# Questions at the Interface: A Nanobody Meets RsmD

The target is RsmD, the bacterial enzyme that methylates guanine 966 of 16S ribosomal RNA; the chain used may be one domain of it. The binder is a nanobody. Residues are numbered sequentially along each chain shown.

Target sequence: MRIIGGIYKGYEIKMPKGIRPTSGLVKESIFNIIGNRILGAKVLDLFCGSGAIGLEALSRGAQSATFVEKNKRVVRVLMKNIKKLGCSDVDVISMDAMKLSLDSTYDIIFADPPYDMGYLERLIRKFNKSGKILVIEHSIRERLDVGETRRYGDTLVTYIWNL

Starting binder sequence: EVQLVESGGGLVEAGGSLRLSCVASGLTLSNYNIAWFRQVPGQEREFVSHIKKRTGTTYYADSVKGRFTISRDNAKNAMYLQMNELKPDDTAVYYCAASPKPILVISLDDSYDFWGQGTQVTVSS

Folding the sequences together gives this model.
Amino acid sequence: MRIIGGIYKGYEIKMPKGIRPTSGLVKESIFNIIGNRILGAKVLDLFCGSGAIGLEALSRGAQSATFVEKNKRVVRVLMKNIKKLGCSDVDVISMDAMKLSLDSTYDIIFADPPYDMGYLERLIRKFNKSGKILVIEHSIRERLDVGETRRYGDTLVTYIWNL
Amino acid sequence: EVQLVESGGGLVEAGGSLRLSCVASGLTLSNYNIAWFRQVPGQEREFVSHIKKRTGTTYYADSVKGRFTISRDNAKNAMYLQMNELKPDDTAVYYCAASPKPILVISLDDSYDFWGQGTQVTVSS
């Protein structure tokens, strides 16, 4: 998968095996909707996988990114991507996001939890005080009664503003 | 030679408090990311808390949030873990750790370059 915009545009990021990547269409749409709110933003990327979303945010002018990914092998790939791009102002945490406690608030929180695992309401309850905007990628089989939702085939992206 | 020396462990009743200290020599802790880990015999080392070197941003395992506070005192070249409302499940050997790396995996013990020898904390019910 490639970085689409910003200072790392065109760089290829390595994808771990067995991880569903966010499509380029979905990623482009997310950043179009966020717009210039990404500039100078403190970003949290929960369930970040390869870091595709958080690295795109940094490329587009986010101030900092915190990456949370439970799987140690996936984190190893993420660290290689971070090193390849030469990113600064990055924190990496290999933990279950539901077992991590944060003292900071963030401007934008991205979350792409495993589909159909019952994470969505727990995740919102845990993190809604931690960020101004939550951007949640989920399947059409998992409904949210809050926020503004966009559909991309079998994928939904829900935006929760000004929590 | 770099050394980290923990102190402040001991036996305490449930609901009590302890303050762990970690004093450094051979390095200036303000230039390091610092963390506390703990280990129960027969289990893997568990992340407890981290403080980022330049920003002071803190991270905690959810199991200790609101009860434990990581801090540092640059004048004393020391870091601390204030542990309040202790529970029997907090019984472990506690380790301080440090890394000069600008980017590391905060919650993984193999990301840290320097370690103390550990201090035992035992919480009786």

Everything below is computed rather than measured: the structures are predicted, and each outcome is judged from the predicted interface.

In the starting model, the binder covers a strand-rich face of the target. CDR3 supplies a greasy stretch: I103 sits against target M79, I82 and V90, V105 against V75, M79, V92, I93 and S94, and I106 against D91 and I93. From CDR2, K52 forms a salt bridge with target D91, while Y59 lies over T66, D91, I93 and L102. The framework joins in, with D62 bridging to target K126, K65 to target D103, and F47 resting on target M95.

Each step below changes the template, meaning the best design so far. An improved variant becomes the new template; otherwise the template stays.

## 1. T57Y + S107G

**Problem:** T57 is in CDR2 and S107 in CDR3. What happens to binding in the T57Y + S107G variant?

**Solution:** It likely stays put, so the template is kept. Y57 makes only light contact with target K42 and S104. G107 gives up the serine side chain's H-bond to the backbone of target S94 and its contact with M95. In exchange, the backbone of neighboring I106 gains an H-bond with S94, and binder D110 forms a salt bridge with target R76. Gains and losses may simply offset.

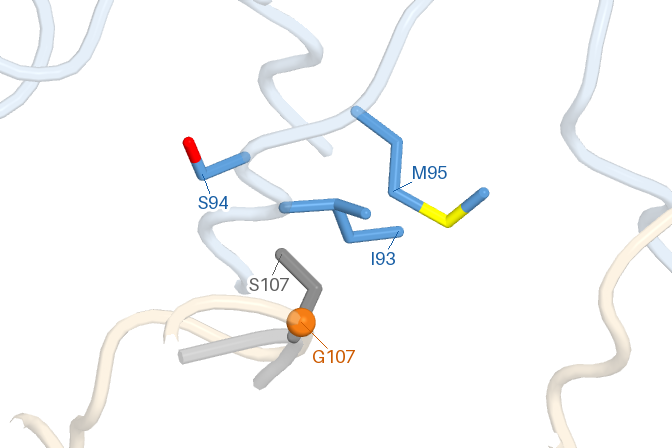
Close-up of S107G near target I93, S94 and M95, with the old side chain gray, the new one orange and the target's residues blue. Here and below, any dashes link polar atoms that lie close in one sampled model; the discussion ignores those that don't recur across predictions.

## 2. P102I

**Problem:** P102 is near the start of CDR3. Does P102I strengthen how the binder holds onto the target?

**Solution:** No, predicted binding stays roughly where it was, and the template is unchanged. P102 has no steady contact with the target, and I102 only grazes target S88. A greasy side chain probably earns little where it has so little to cover.

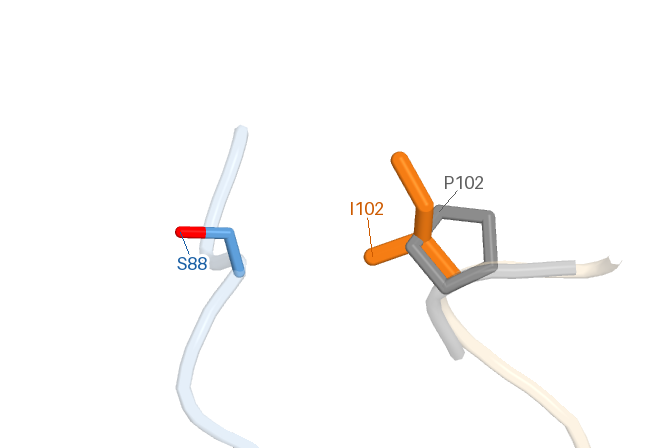
Close-up of P102I beside target S88.

## 3. S107G

**Problem:** Here the CDR3 substitution from step 1 stands alone. Does S107G make the binder stick better to the target?

**Solution:** Yes, it is predicted to improve binding, and this variant becomes the template. The serine's H-bond to the S94 backbone and its contact with M95 go, but I106 gains a backbone H-bond with target S94. Glycine's lack of a side chain may let the loop settle closer to this strand. Since the pair in step 1 only drew level, T57Y seems to bring no help of its own.

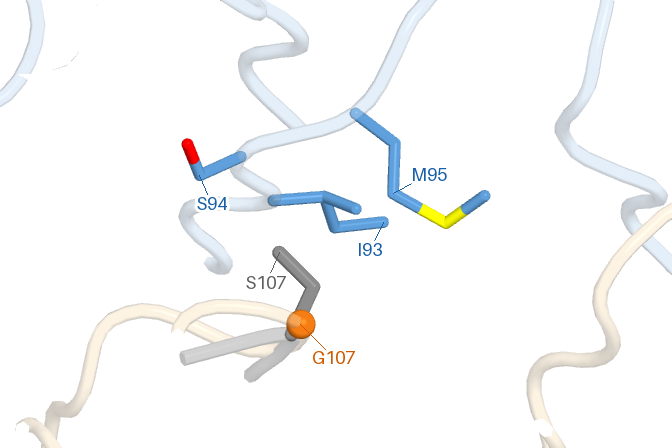
Close-up of S107G near target I93, S94 and M95.

## 4. Y59T + V105S

**Problem:** Y59 belongs to CDR2 and V105 to CDR3. What happens to binding in the Y59T + V105S variant?

**Solution:** It likely goes down, and by a lot; the template stands. Y59 had an H-bond to target D91 and broad contact with D91, I93 and L102; T59 merely brushes I93, L100 and S101. S105 likewise keeps only faint contact with V75, M79, V92 and S94. Two smaller, more polar side chains probably cover this greasy surface poorly, though the pair cannot say which matters more.

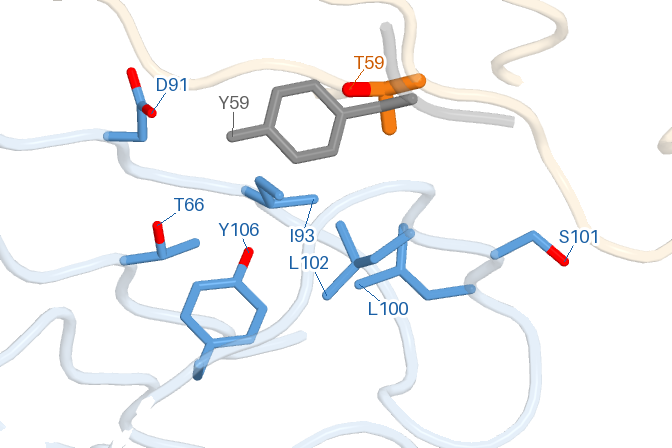
Close-up of Y59T, with target T66, D91, I93, L100, S101, L102 and Y106 drawn.

## 5. V105P

**Problem:** V105 sits mid-CDR3. Does V105P strengthen the binder's hold?

**Solution:** No, binding is predicted to stay roughly level, and the template remains. P105 still rests on target V75 and M79 but loses V92 and S94. Proline is also nonpolar, so keeping the contact with the helix residues may be enough.

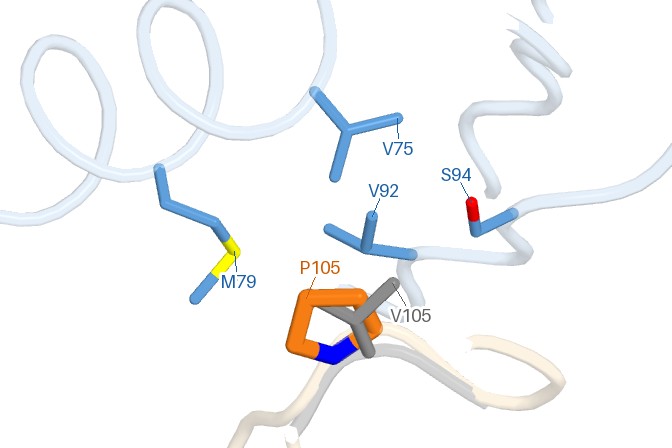
Close-up of V105P among target V75, M79, V92 and S94.

## 6. I103V + I106V

**Problem:** Both isoleucines are in CDR3, and each loses one carbon. Does I103V + I106V make the binder stick better?

**Solution:** No, predicted binding becomes far worse, so the template is kept. V103 holds onto target V90 but loses M79. V106 keeps its backbone H-bonds with V92 and S94 and its contact with I93. The trimmed greasy surface may be the cost, but the blame cannot yet be divided.

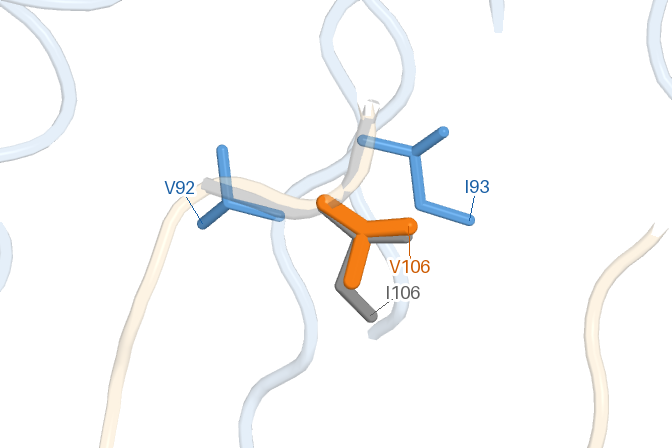
Close-up of I106V beside target V92 and I93.

## 7. I103R

**Problem:** The first of those CDR3 isoleucines now becomes long and charged. What happens to binding in the I103R variant?

**Solution:** It likely stays put, as does the template. R103 trades V90 for I82, keeps M79, and adds a side-chain H-bond to the backbone of target C87. Arginine's long chain can offer both greasy contact and polarity, which may be why the swap is tolerated.

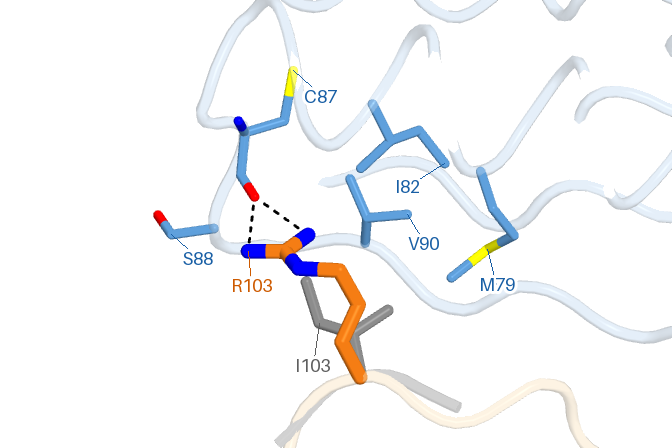
Close-up of I103R near target M79, I82, C87, S88 and V90.

## 8. I103V

**Problem:** Now half of step 6, on its own. Does I103V strengthen how the binder holds onto the target?

**Solution:** No, binding is predicted to weaken, and the template stays. V103 still touches both M79 and V90, so the listed contacts do not explain the drop. Valine's smaller greasy surface is one possible reason. The fall is less severe than in step 6, which hints that I106V adds harm there.

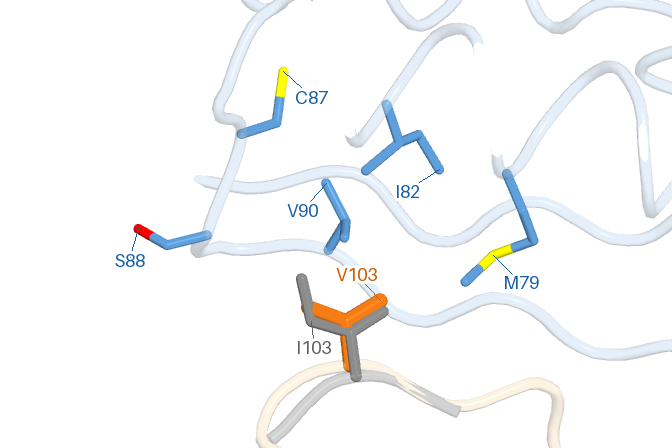
Close-up of I103V near target M79, I82, C87, S88 and V90.

## 9. Y59H

**Problem:** Back to CDR2, where one ring replaces another. Does Y59H make the binder stick better?

**Solution:** No, it is predicted to make binding far worse, and the template holds. H59 keeps its place against target I93 but loses the H-bond to D91 and the contacts with D91 and L102. Histidine's smaller, more polar ring is probably a poor cover for this patch.

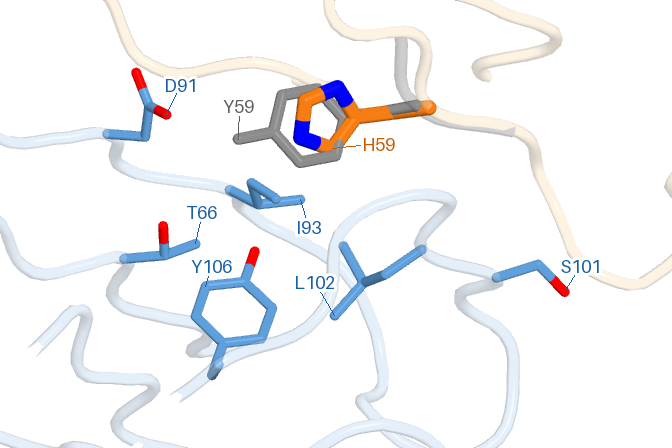
Close-up of Y59H, with target T66, D91, I93, S101, L102 and Y106 drawn.

## 10. T57S + G107N

**Problem:** T57 is in CDR2, and G107 is the glycine the template gained in step 3. What happens to binding in the T57S + G107N variant?

**Solution:** It likely goes down sharply, so the template is kept. N107 gains a side-chain H-bond to the S94 backbone, yet the framework loosens: F47 leaves target M95, and Y60 and D62 lose their backbone H-bonds with S101 and K99. S57 loses its slight contact with S104. The new side chain may push the binder out of its seat, though the substitutions are not separated.

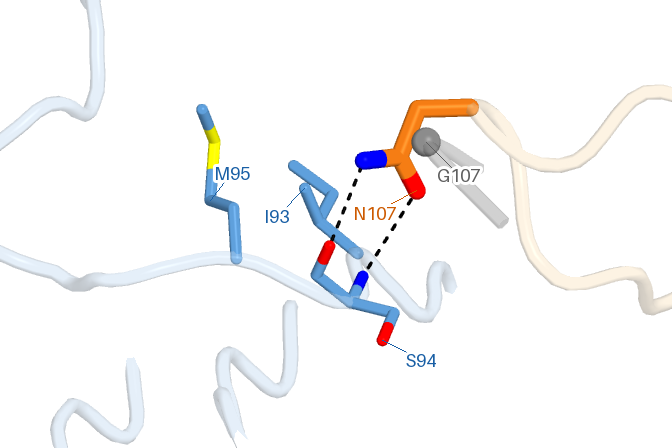
Close-up of G107N near target I93, S94 and M95.

## 11. Y59I

**Problem:** The CDR2 tyrosine gives way to a greasy side chain without a ring. Does Y59I strengthen the hold?

**Solution:** No, predicted binding stays about level, and the template remains. I59 loses the H-bond to target D91 but still covers I93 and L102. Compared with Y59H, this suggests that greasy cover counts for more here than that H-bond.

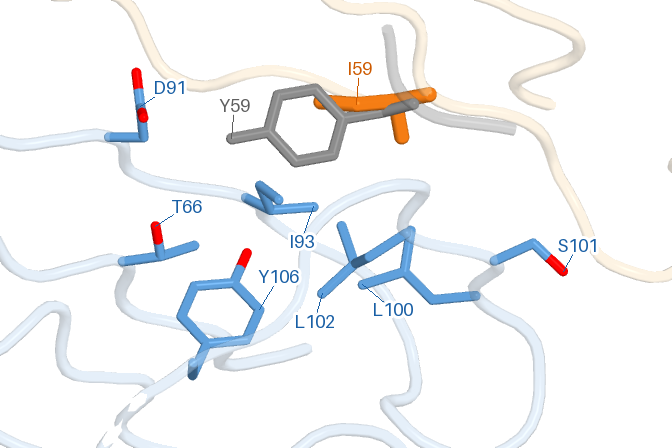
Close-up of Y59I, with target T66, D91, I93, L100, S101, L102 and Y106 drawn.

## 12. P102S + L104P

**Problem:** Both positions are in CDR3, on either side of I103. Does P102S + L104P make the binder stick better?

**Solution:** Yes, binding is predicted to improve, and the variant becomes the template. The contacts do not show why: S102 has no steady partner, P104 only skims target V92 as L104 did, and T58 even loses its H-bond to D103. A change in the loop's own shape is possible, but neither substitution can be credited alone.

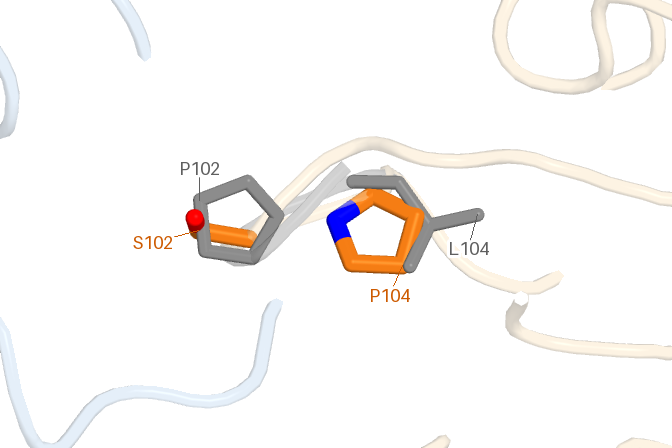
Close-up of P102S + L104P, where no target residue is close enough to be drawn.

## 13. Y59Q + V105Y

**Problem:** CDR2 receives a polar side chain and CDR3 a bulky ring. What happens to binding in the Y59Q + V105Y variant?

**Solution:** It likely drops a long way, and the template stays. The model cannot settle on a reliable placement, so no new contacts can be read. At stake were Y59's hold on D91, I93 and L102 and V105's on V75, M79, V92 and S94. Polar glutamine may suit the greasy patch badly, but the pair leaves this open.

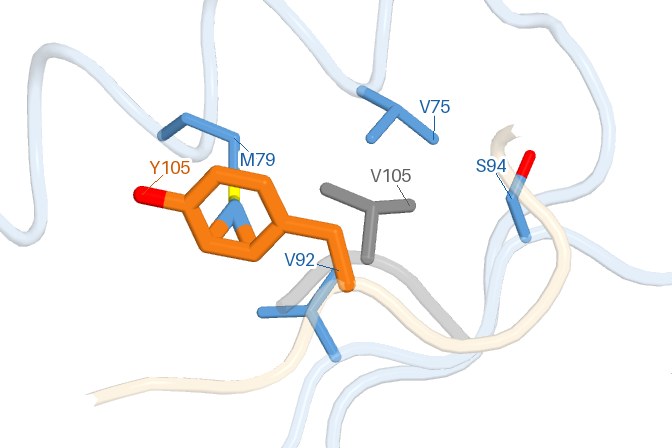
Close-up of V105Y near target V75, M79, V92 and S94.

## 14. Y59I + G107N

**Problem:** Two substitutions seen earlier, one in CDR2 and one in CDR3, now meet. Does Y59I + G107N strengthen the hold?

**Solution:** No, binding is predicted to become far weaker, and the template is kept. I59 still covers I93 and L102, N107 adds its H-bond to the S94 backbone, and T58 and Y60 both gain contact with D103. The contacts therefore do not explain the loss. Because Y59I alone held level in step 11, suspicion falls on G107N.

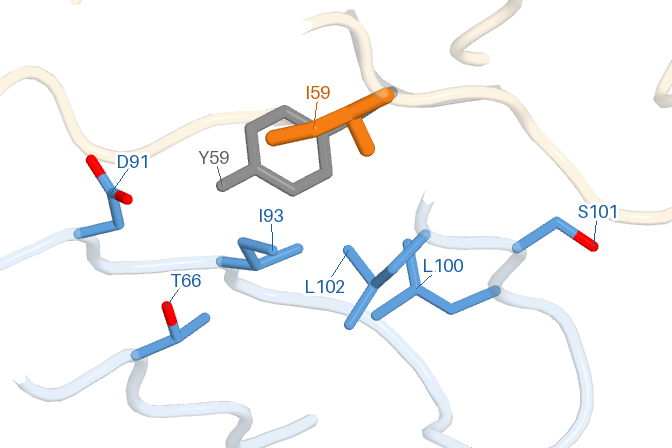
Close-up of Y59I, with target T66, D91, I93, L100, S101 and L102 drawn.

## 15. K52R + I103F

**Problem:** In CDR2 one positive charge replaces another; in CDR3 a ring replaces isoleucine. Does K52R + I103F make the binder stick better?

**Solution:** No, predicted binding is far worse, and the template stands. R52 keeps the salt bridge with target D91, and F103 keeps V90 while adding S88. The contacts offer no explanation. Phenylalanine's bulk may fit poorly, but that is not isolated here.

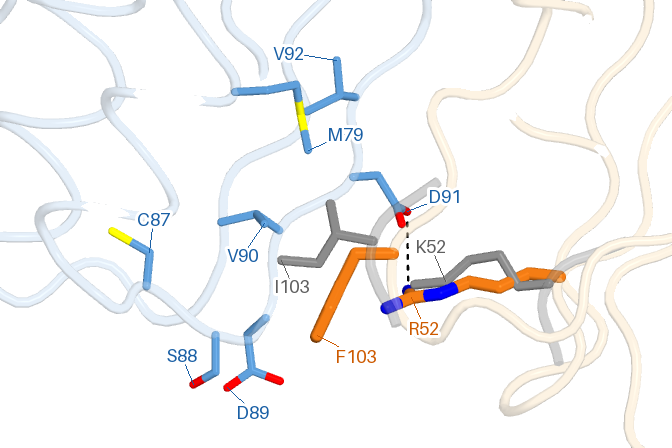
Close-up of K52R + I103F, with target M79, C87, S88, D89, V90, D91 and V92 drawn.

## 16. Y59S + G107F

**Problem:** CDR2 loses a large side chain while CDR3 gains one. What happens to binding in the Y59S + G107F variant?

**Solution:** It likely falls steeply, so the template is unchanged. Neither new residue can be placed reliably. S59 is too small to replace tyrosine's cover over I93 and L102, which may contribute; the share due to F107 is unknown.

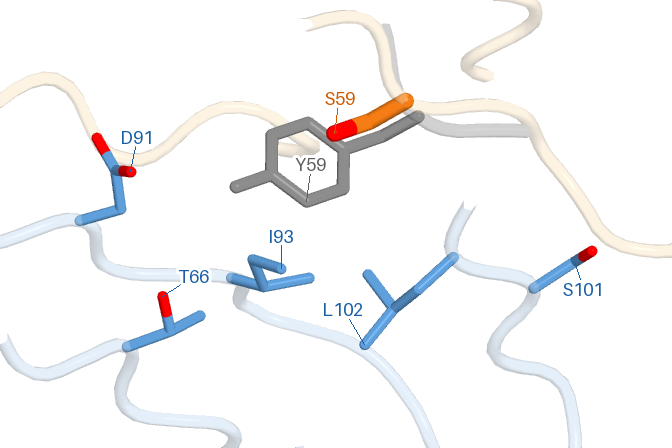
Close-up of Y59S, with target T66, D91, I93, S101 and L102 drawn.

## 17. G107A + L108G

**Problem:** Two neighbors in CDR3 change, one growing slightly and one losing its side chain. Does G107A + L108G strengthen the hold?

**Solution:** No, binding is predicted to stay roughly where it was, as does the template. A107 reaches target M95, while G108 gives up L108's contact with K72. Elsewhere, D109 forms a salt bridge with K72 and T58 an H-bond to D103. These gains may compensate for the lost leucine.

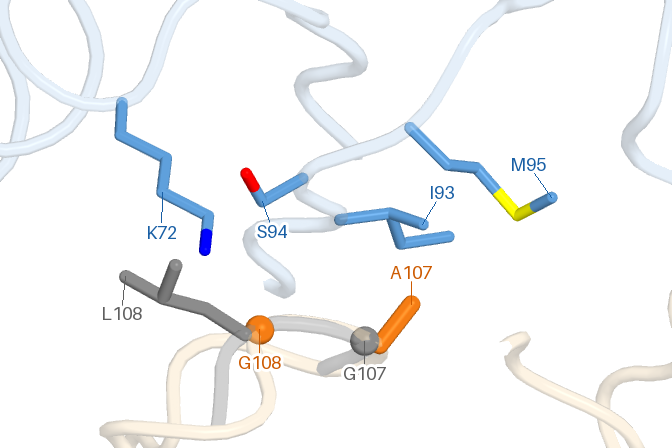
Close-up of G107A + L108G near target K72, I93, S94 and M95.

## 18. K52S + D110S

**Problem:** One charge leaves CDR2 and another leaves CDR3. Does K52S + D110S make the binder stick better?

**Solution:** Yes, it is predicted to improve binding, and the variant becomes the template. S52 loses K52's salt bridge with target D91, and S110 loses D110's with R76. Yet R54 now bridges to D89, T58 regains its H-bond to D103, and Y60 rests on D103. R54 may take over the job of meeting the target's acidic side, though the pair shares the credit.

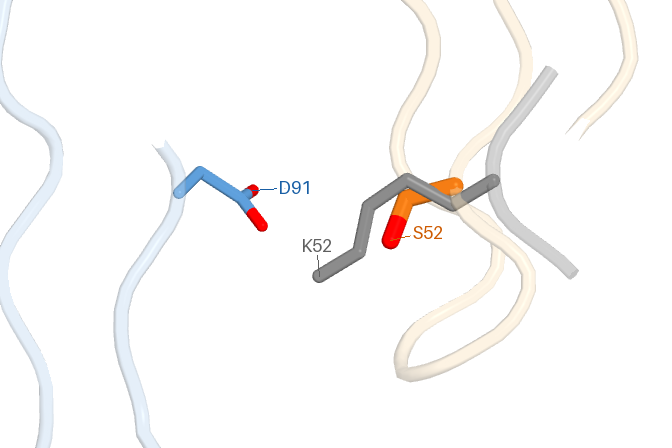
Close-up of K52S beside target D91.

## The best design

The step 18 variant is the overall best, predicted to bind far better than the start. It carries K52S, P102S, L104P, S107G and D110S.

Final binder sequence: EVQLVESGGGLVEAGGSLRLSCVASGLTLSNYNIAWFRQVPGQEREFVSHISKRTGTTYYADSVKGRFTISRDNAKNAMYLQMNELKPDDTAVYYCAASPKSIPVIGLDSSYDFWGQGTQVTVSS

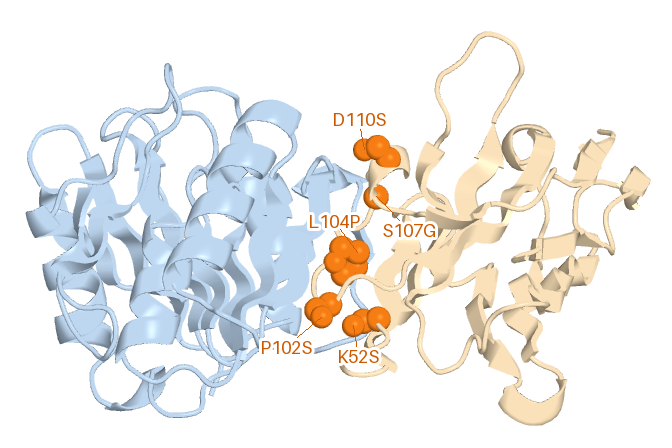
The whole final complex, with the target pale blue, the binder pale orange and the side chains that differ from the start shown as orange spheres.

## What this target wants from a binder

The predictions favor a broad greasy side chain at position 59, over target I93 and L102. Tyrosine serves and isoleucine holds level, while histidine fails alone; threonine, glutamine and serine fail only in company, so their share is uncertain.

At 103, isoleucine suits the patch around M79 and V90. Arginine is tolerated, valine costs binding, and phenylalanine is doubtful. At 105, valine and proline both serve; serine and tyrosine appear only in failing pairs. Keeping isoleucine at 106 looks prudent, though its trimming was never tested alone.

Position 107 favors glycine. Asparagine is best avoided: both variants carrying it fall far, despite its H-bond to S94. An added H-bond is no guarantee of a better predicted fit.

The target's acidic residues D89, D91 and D103 welcome positive charge, supplied in the final model by R54 and K65. Lysine at 52 appears dispensable when R54 can take over. Binder D62 answers the target's basic K126, and F47 and Y60 complete the framework's contact. These framework positions were never varied, so their value is inferred from contacts alone.